# Designing a minibinder against LptC

The target is the LPS export ABC transporter periplasmic protein LptC, from Larkinella.

Target sequence: MRRTVFIFALLVASCSPRIRQEQMRMAPSQLLSRSSDVFRTEPGRPIKAVRSIFLNAKNLNVHYLDGQSEIVPRNEVWGYSDKKGRIYRLYKRAQYEVVNVGDVITYEQQSTQNTLVGSQTTVTNVIETFYSKTLDSKIFSSRKKALQDLAGL

Starting binder sequence: SMREMVAMSARALRRAKKKAPEMSVEDAYEDVMSLYREVRSNLNLFPPSPEKEAILEAYRAYLRYLERLMQ

Structure prediction before any mutation:
């Protein structure tokens, strides 16, 4: 019975947002069919890359570690994890790294900006932050808009 | 080929314009901006040409129009 009390305490702790966020990092190099798969610990077929097909809103090209590739419908893929366990949500033709799960989901996206300085082009990398109410809801650039998003419920 | 990509980009813009009345202006802007970024990234793998610049300008012109509607 004393061991059962310890197990109940762990279950209560596992419901907190911080514990769920930590559990998102358990399966690297995976295709994630649904948002709940970010908590999955059982590894599936390892992937090498997920690549877009130019202006194809219906399908993705998935490359597996074994060298094979597959065309997969976009509506069967929520996102993927890379070899370092970083989790990316695929949304409206872009990839967003999930960096925090709390009152809102927080994402980062790295982009390149070209700036003219005199006659020279300077290339810089910019990290932008984005938000959604849930792992399945609309992504906003404003935390306030994501918090207020009733459609995400 | 570049010519095929330009043709696909033009069709994608026409389709996006057709869908825009069915959504908020903000959502339409986000959709077209997403398309523009993809088109620009892929077409910038090719040397400059009038065809490439014309389609990129068509996207930018429509984005400016949508920006005006949001103000």

All structures and outcomes here come from computational predictions of the binding interface, not from measurements.

## E30D/E53D/R60M

Problem: Binder Glu30, in helix 2, grazes target Lys92 and Lys138, while Glu53 and Arg60, in helix 3, make no lasting contact. True or false: with E30D/E53D/R60M, the binder is predicted to bind less well than the starting design.

Solution: False; it is predicted to bind better, and becomes the best design so far. Asp30 forms a salt bridge with target Lys138, and binder Asn44 gains a hydrogen bond to target Thr112, though binder Val39 leaves target Leu55. Asp53 and Met60 stay off the interface. The shorter acid may meet the lysine better, but no mutation can be credited individually.

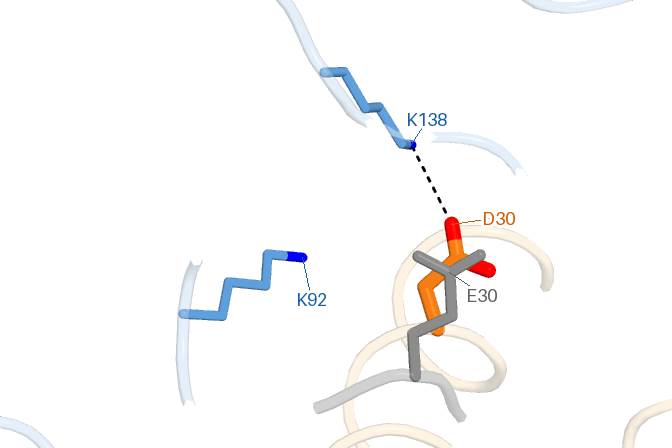
E30D beside target Lys92 and Lys138, with the old side chain gray, the new one orange and target residues blue. Each close-up shows one of several predicted models, with close polar atoms joined by dashes; only those that persist from model to model count as bonds in the text.

## R37Y

Problem: Binder Arg37, in helix 2, forms a salt bridge with Glu128 and rests against Phe130, both in a target strand. Does R37Y sacrifice predicted binding strength?

Solution: Yes, a great deal, so arginine stays. Tyr37 finds no steady partner, and binder Asn44 loses its hydrogen bonds to target Thr112 and Asn114. A neutral ring cannot replace the charge pair, which probably helps hold the helix against the strands.

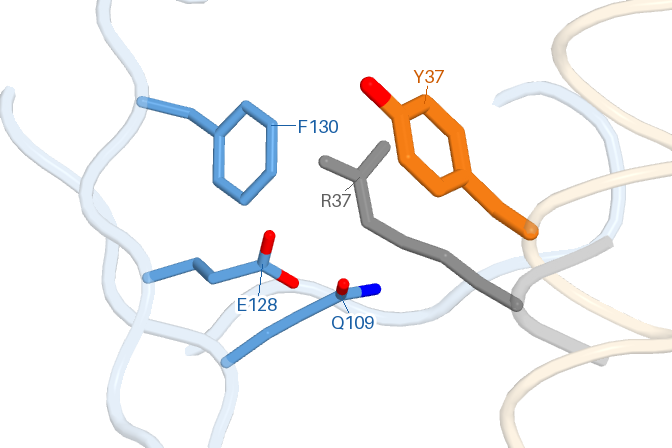
R37Y with target Gln109, Glu128 and Phe130.

## D27N/N44D

Problem: In helix 2, binder Asp27 has no steady contact, while Asn44 hydrogen-bonds to target Thr112 and Asn114. Statement: D27N/N44D would impair predicted recognition of the target. True?

Solution: True, recognition is predicted to suffer, and the mutant is dropped. Asn27 only brushes target Lys92 and Lys138, and Asp44 only brushes Asn114. The salt bridges of binder Asp30 and Arg37 also go. Aspartate lacks asparagine's hydrogen-bond donor, a plausible cause, though D27N may contribute.

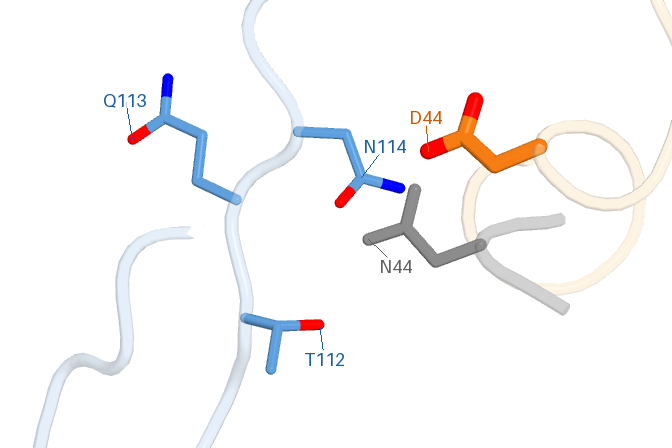
N44D with target Thr112, Gln113 and Asn114.

## D31A/R37M/K52Q

Problem: Binder Asp31 (helix 2) lightly touches target Lys92, Lys52 (helix 3) lightly touches target Asn114, and Arg37 engages target Glu128 and Phe130. State whether D31A/R37M/K52Q is favourable or unfavourable for predicted binding.

Solution: Strongly unfavourable, so it is set aside. None of the new residues holds a contact, and binder Asn44 again loses its hydrogen bonds. The resemblance to R37Y points to the missing arginine, without clearing the other mutations.

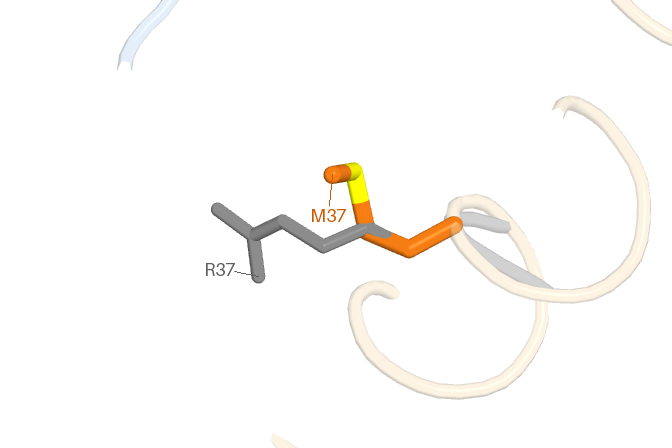
R37M, with the old binder laid onto the new pose and no target residue close enough to draw.

## A12G/L35R/L56H

Problem: Binder Ala12 (helix 1) sits against target Leu55, Leu35 (helix 2) against target Arg93, and Leu56 (helix 3) skims target Asn114. Is A12G/L35R/L56H worth making?

Solution: Probably not; binding is predicted to fall sharply, and the mutant is discarded. No reliable placement on the target emerges, so there are no new contacts to read. Arg35 could repel target Arg93, and glycine could loosen helix 1.

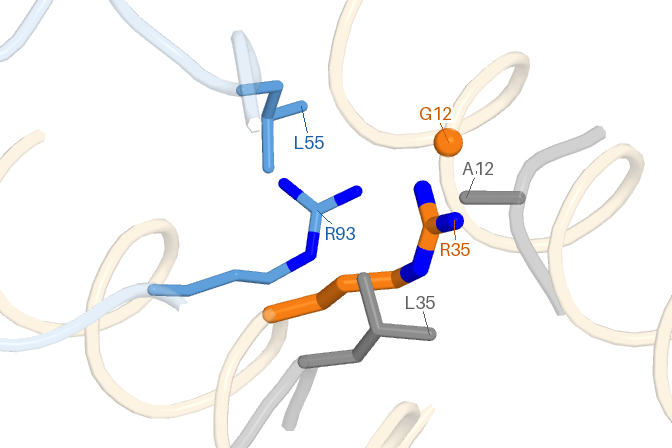
L35R and A12G with target Leu55 and Arg93.

## S34K/L35M

Problem: In helix 2, binder Ser34 sits at the edge of target Lys92 and Arg93, and Leu35 leans on Arg93. True or false: with S34K/L35M, the binder is predicted to bind less well than the best design so far.

Solution: True, far less well, and neither mutation is kept. The model cannot settle on a binding position. Lysine would add bulk and positive charge beside an already positive loop, although methionine's part is unknown.

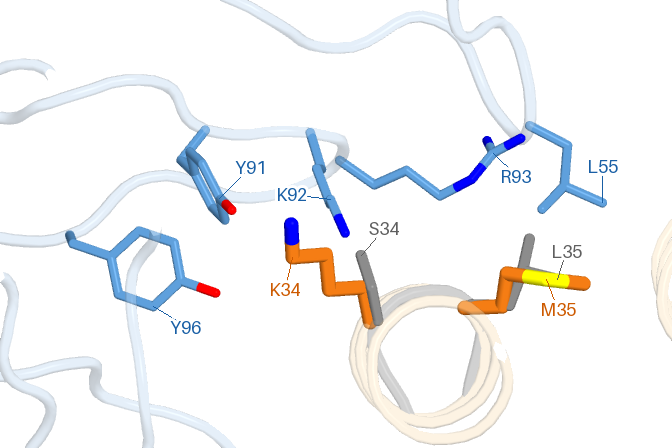
S34K/L35M laid onto the earlier design's pose, with target Leu55, Tyr91, Lys92, Arg93 and Tyr96.

## R40Y

Problem: Binder Arg40, in helix 2, hydrogen-bonds to target Ser111 and the Thr112 backbone, and forms a salt bridge with Glu128. Does R40Y sacrifice predicted binding strength?

Solution: Yes, predicted strength drops, so Arg40 remains. Tyr40 lies against target Val123, and binder Val39 regains target Leu55, but the salt bridges of binder Asp30 and Arg37 disappear. The new nonpolar contacts apparently cannot repay the loss of arginine's polar network.

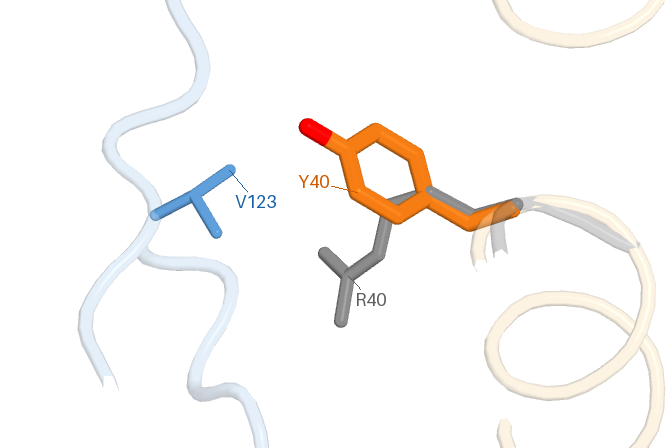
R40Y near target Val123, with the old binder laid onto the new pose.

## L35V/R37W/R40I

Problem: Binder Leu35 rests on target Arg93, while Arg37 and Arg40 both pair with target Glu128. Statement: L35V/R37W/R40I would impair predicted recognition of the target. True?

Solution: True, and severely; the best design so far stands. The predicted placement is too uncertain to interpret. Removing both partners of target Glu128 is the likely problem, since replacing either arginine alone is already costly. Valine cannot be judged separately.

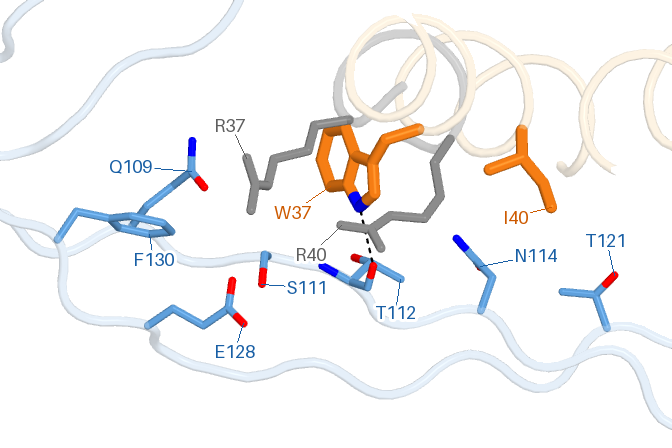
R37W and R40I with target Gln109, Ser111, Thr112, Asn114, Thr121, Glu128 and Phe130.

## M2Q/L35I

Problem: Binder Met2, in helix 1, has no regular target contact, and Leu35 lies against target Arg93. State whether M2Q/L35I is favourable or unfavourable for predicted binding.

Solution: Favourable, and both mutations are carried forward. Gln2 stays clear of the target, and Ile35 rests on Arg93 as leucine does. Isoleucine may fit the arginine's aliphatic stem better, but the unchanged contacts do not explain the gain or show which mutation supplies it.

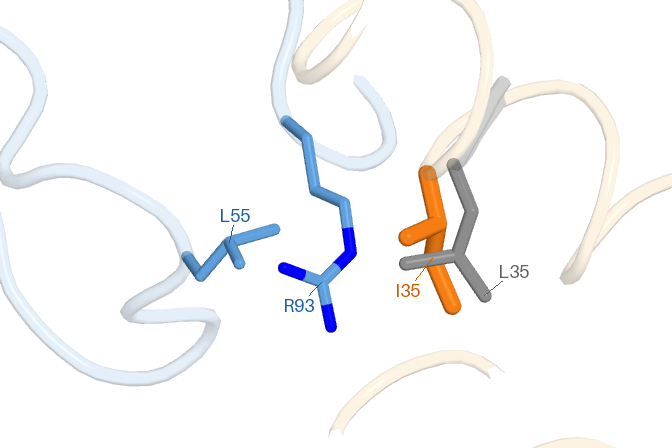
L35I with target Leu55 and Arg93.

## D27S/E38K/L56K

Problem: Binder Asp27 and Leu56 graze target Lys138 and Asn114, respectively. Binder Glu38, in helix 2, nestles against target Phe54 and Leu55, hydrogen-bonds to the Leu55 backbone and forms a salt bridge with Arg93. Is D27S/E38K/L56K worth making?

Solution: Probably not; a large loss of binding is predicted, so it goes no further. No convincing complex is obtained. The charge reversal at 38 is the leading suspect, as lysine can neither accept a backbone hydrogen bond nor pair with arginine.

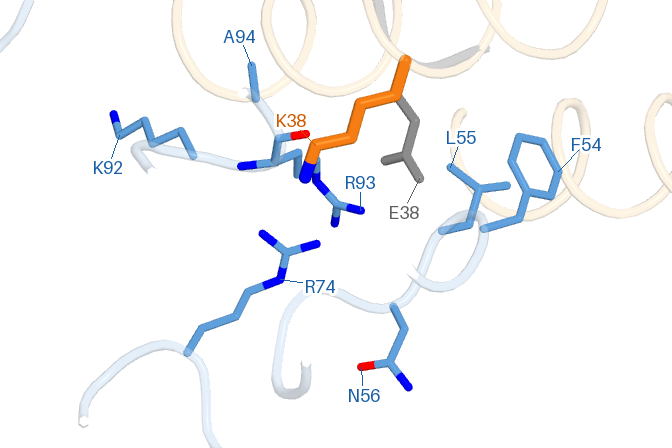
E38K laid onto the earlier design's pose, with target residues including Phe54, Leu55 and Arg93.

## S41D

Problem: Binder Ser41, in helix 2, makes no steady contact with the target. True or false: with S41D, the binder is predicted to bind less well than the best design so far.

Solution: False; predicted binding improves, and this mutant takes over as the best design so far. Asp41 presses against target Ser111 and hydrogen-bonds to both the backbone and side chain of Thr112, while binder Ala12 loses touch with target Leu55. The carboxylate seems to reach donors on the strand that serine is too short to use.

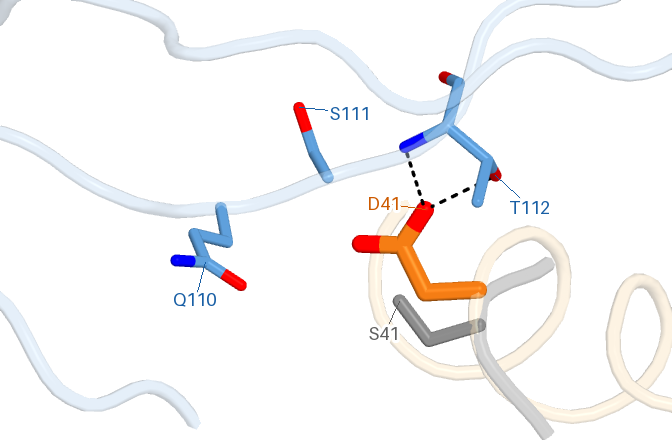
S41D with target Gln110, Ser111 and Thr112.

## R37K/K52Y

Problem: Binder Arg37 now hydrogen-bonds to target Gln109 as well as pairing with Glu128, and binder Lys52 just reaches target Val123. Does R37K/K52Y sacrifice predicted binding strength?

Solution: Yes, heavily, and the mutant is rejected. Neither new residue keeps a contact, binder Asp30 loses its salt bridge, and Asp41 loses part of its hold on the strand. Positive charge alone may be insufficient at 37, where arginine's broad guanidinium group can serve two partners. K52Y may share the blame.

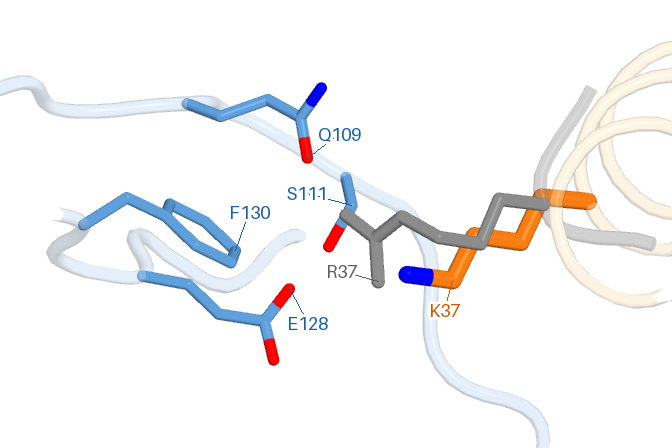
R37K with target Gln109, Ser111, Glu128 and Phe130.

## S34P/V39I/N44S

Problem: Binder Ser34 hydrogen-bonds to the target Lys92 backbone, and Val39, also in helix 2, touches target Leu55. Binder Asn44 hydrogen-bonds to target Thr112 and Asn114 and lies against Val123. Statement: S34P/V39I/N44S would impair predicted recognition of the target. True?

Solution: True, a steep decline is predicted, and nothing is retained. The binder shifts: Pro34 meets target Arg93 and Ile39 meets Phe54 and Leu55, but Ser44 and Asp41 lose the strand. Proline may distort the helix, and serine is probably too short to replace asparagine.

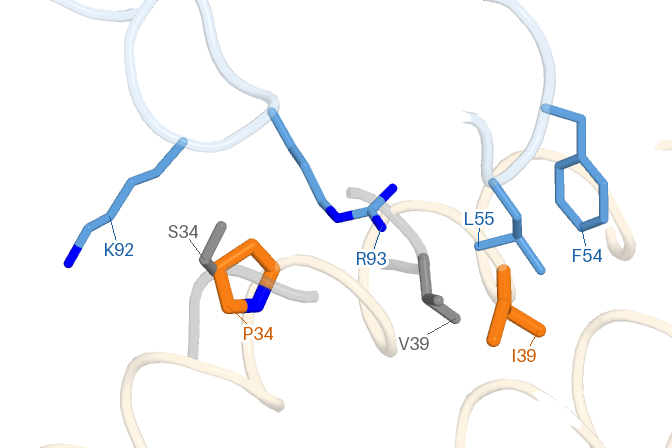
V39I and S34P with target Phe54, Leu55, Lys92 and Arg93.

## N42V/N44L

Problem: In helix 2, binder Asn42 rests on target Phe54, and Asn44 hydrogen-bonds to target Thr112 and Asn114. State whether N42V/N44L is favourable or unfavourable for predicted binding.

Solution: Very unfavourable, so both asparagines stay. The binder moves on the target, and Val42 still touches Phe54, but Leu44 finds no partner. Binder Asp30 and Asp41 also lose contacts. Leucine's inability to hydrogen-bond is a likely cause, though valine is not tested alone.

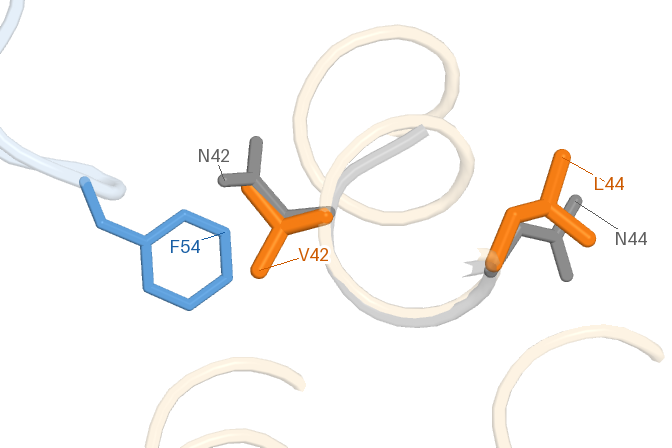
N44L and N42V near target Phe54, with the old binder laid onto the new pose.

## M8Y/R37H

Problem: Binder Met8, in helix 1, lies against target Phe54, and Arg37 links target Gln109 and Glu128. Is M8Y/R37H worth making?

Solution: Probably not; much weaker binding is expected, and the mutant is abandoned. Its position on the target is left unresolved. Histidine is shorter than arginine and mostly neutral, so it probably cannot maintain the salt bridge. Tyrosine might also crowd target Phe54.

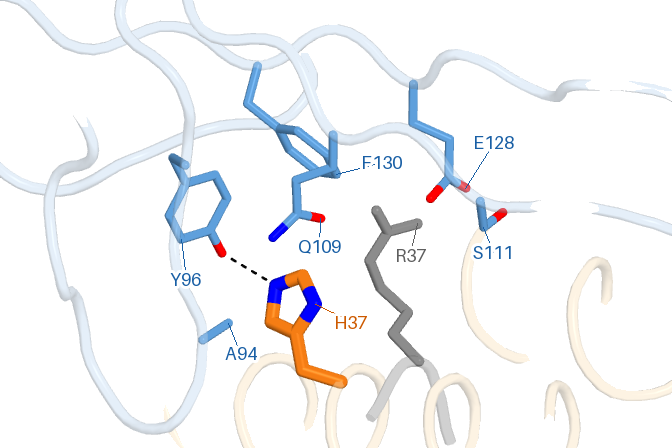
R37H with target Ala94, Tyr96, Gln109, Ser111, Glu128 and Phe130.

## D30Q/D41N

Problem: Binder Asp30 pairs with target Lys138, while Asp41 touches target Ser111 and hydrogen-bonds to Thr112. True or false: with D30Q/D41N, the binder is predicted to bind less well than the best design so far.

Solution: True, by a wide margin, so both aspartates stay. Gln30 loses the salt bridge and merely grazes target Lys92. Asn41 keeps the Thr112 hydrogen bonds but not the Ser111 contact. Binder Arg40 gains a hydrogen bond to target Ser111, while Arg37 loses its bond to Gln109. Negative charge probably matters at one or both positions.

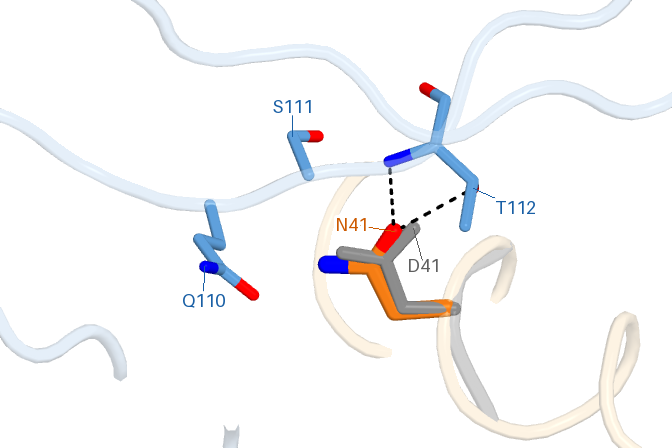
D41N with target Gln110, Ser111 and Thr112, the old binder laid onto the new pose.

## The final design

The best design overall carries M2Q/E30D/L35I/S41D/E53D/R60M. Its interface is modelled with confidence, and it is predicted to bind far better than the starting design.

Final binder sequence: SQREMVAMSARALRRAKKKAPEMSVEDAYDDVMSIYREVRDNLNLFPPSPEKDAILEAYMAYLRYLERLMQ

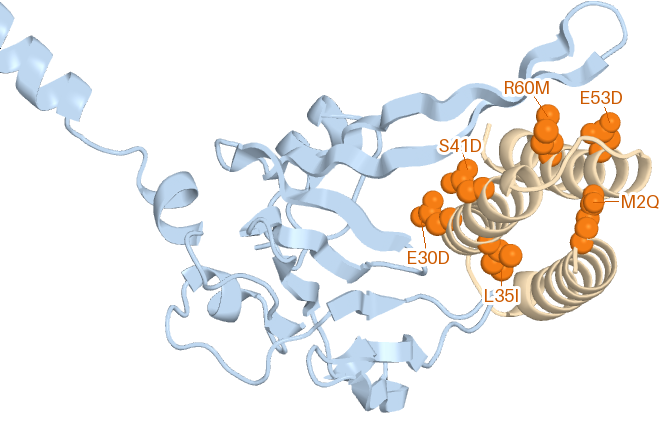
The final complex, with the target pale blue, the binder pale orange and side chains that differ from the start as orange spheres.

## What this target wants from a binder

The predictions favour an interface carried by binder helix 2, with polar side chains facing the target's strands. They favour arginines at 37 and 40 to pair with target Glu128, aspartate at 41 for target Ser111 and Thr112, and asparagine at 44 for target Thr112 and Asn114. Single mutations support the choices at 37, 40 and 41; the other preferences are inferred from contacts and combined mutations.

Facing the target's positive loops, the predictions favour binder Asp30 for Lys138, Glu38 and Ile35 for Arg93, and a small Ser34 for the Lys92 backbone. Binder Met5, Met8, Glu38, Val39 and Asn42 cover the hydrophobic patch of target Phe54 and Leu55.

The predictions argue against replacing either arginine or Asn44, neutralising the aspartates at 30 and 41 together, putting proline within helix 2, and adding positive charge at 34, 35 or 38, opposite target Lys92 and Arg93.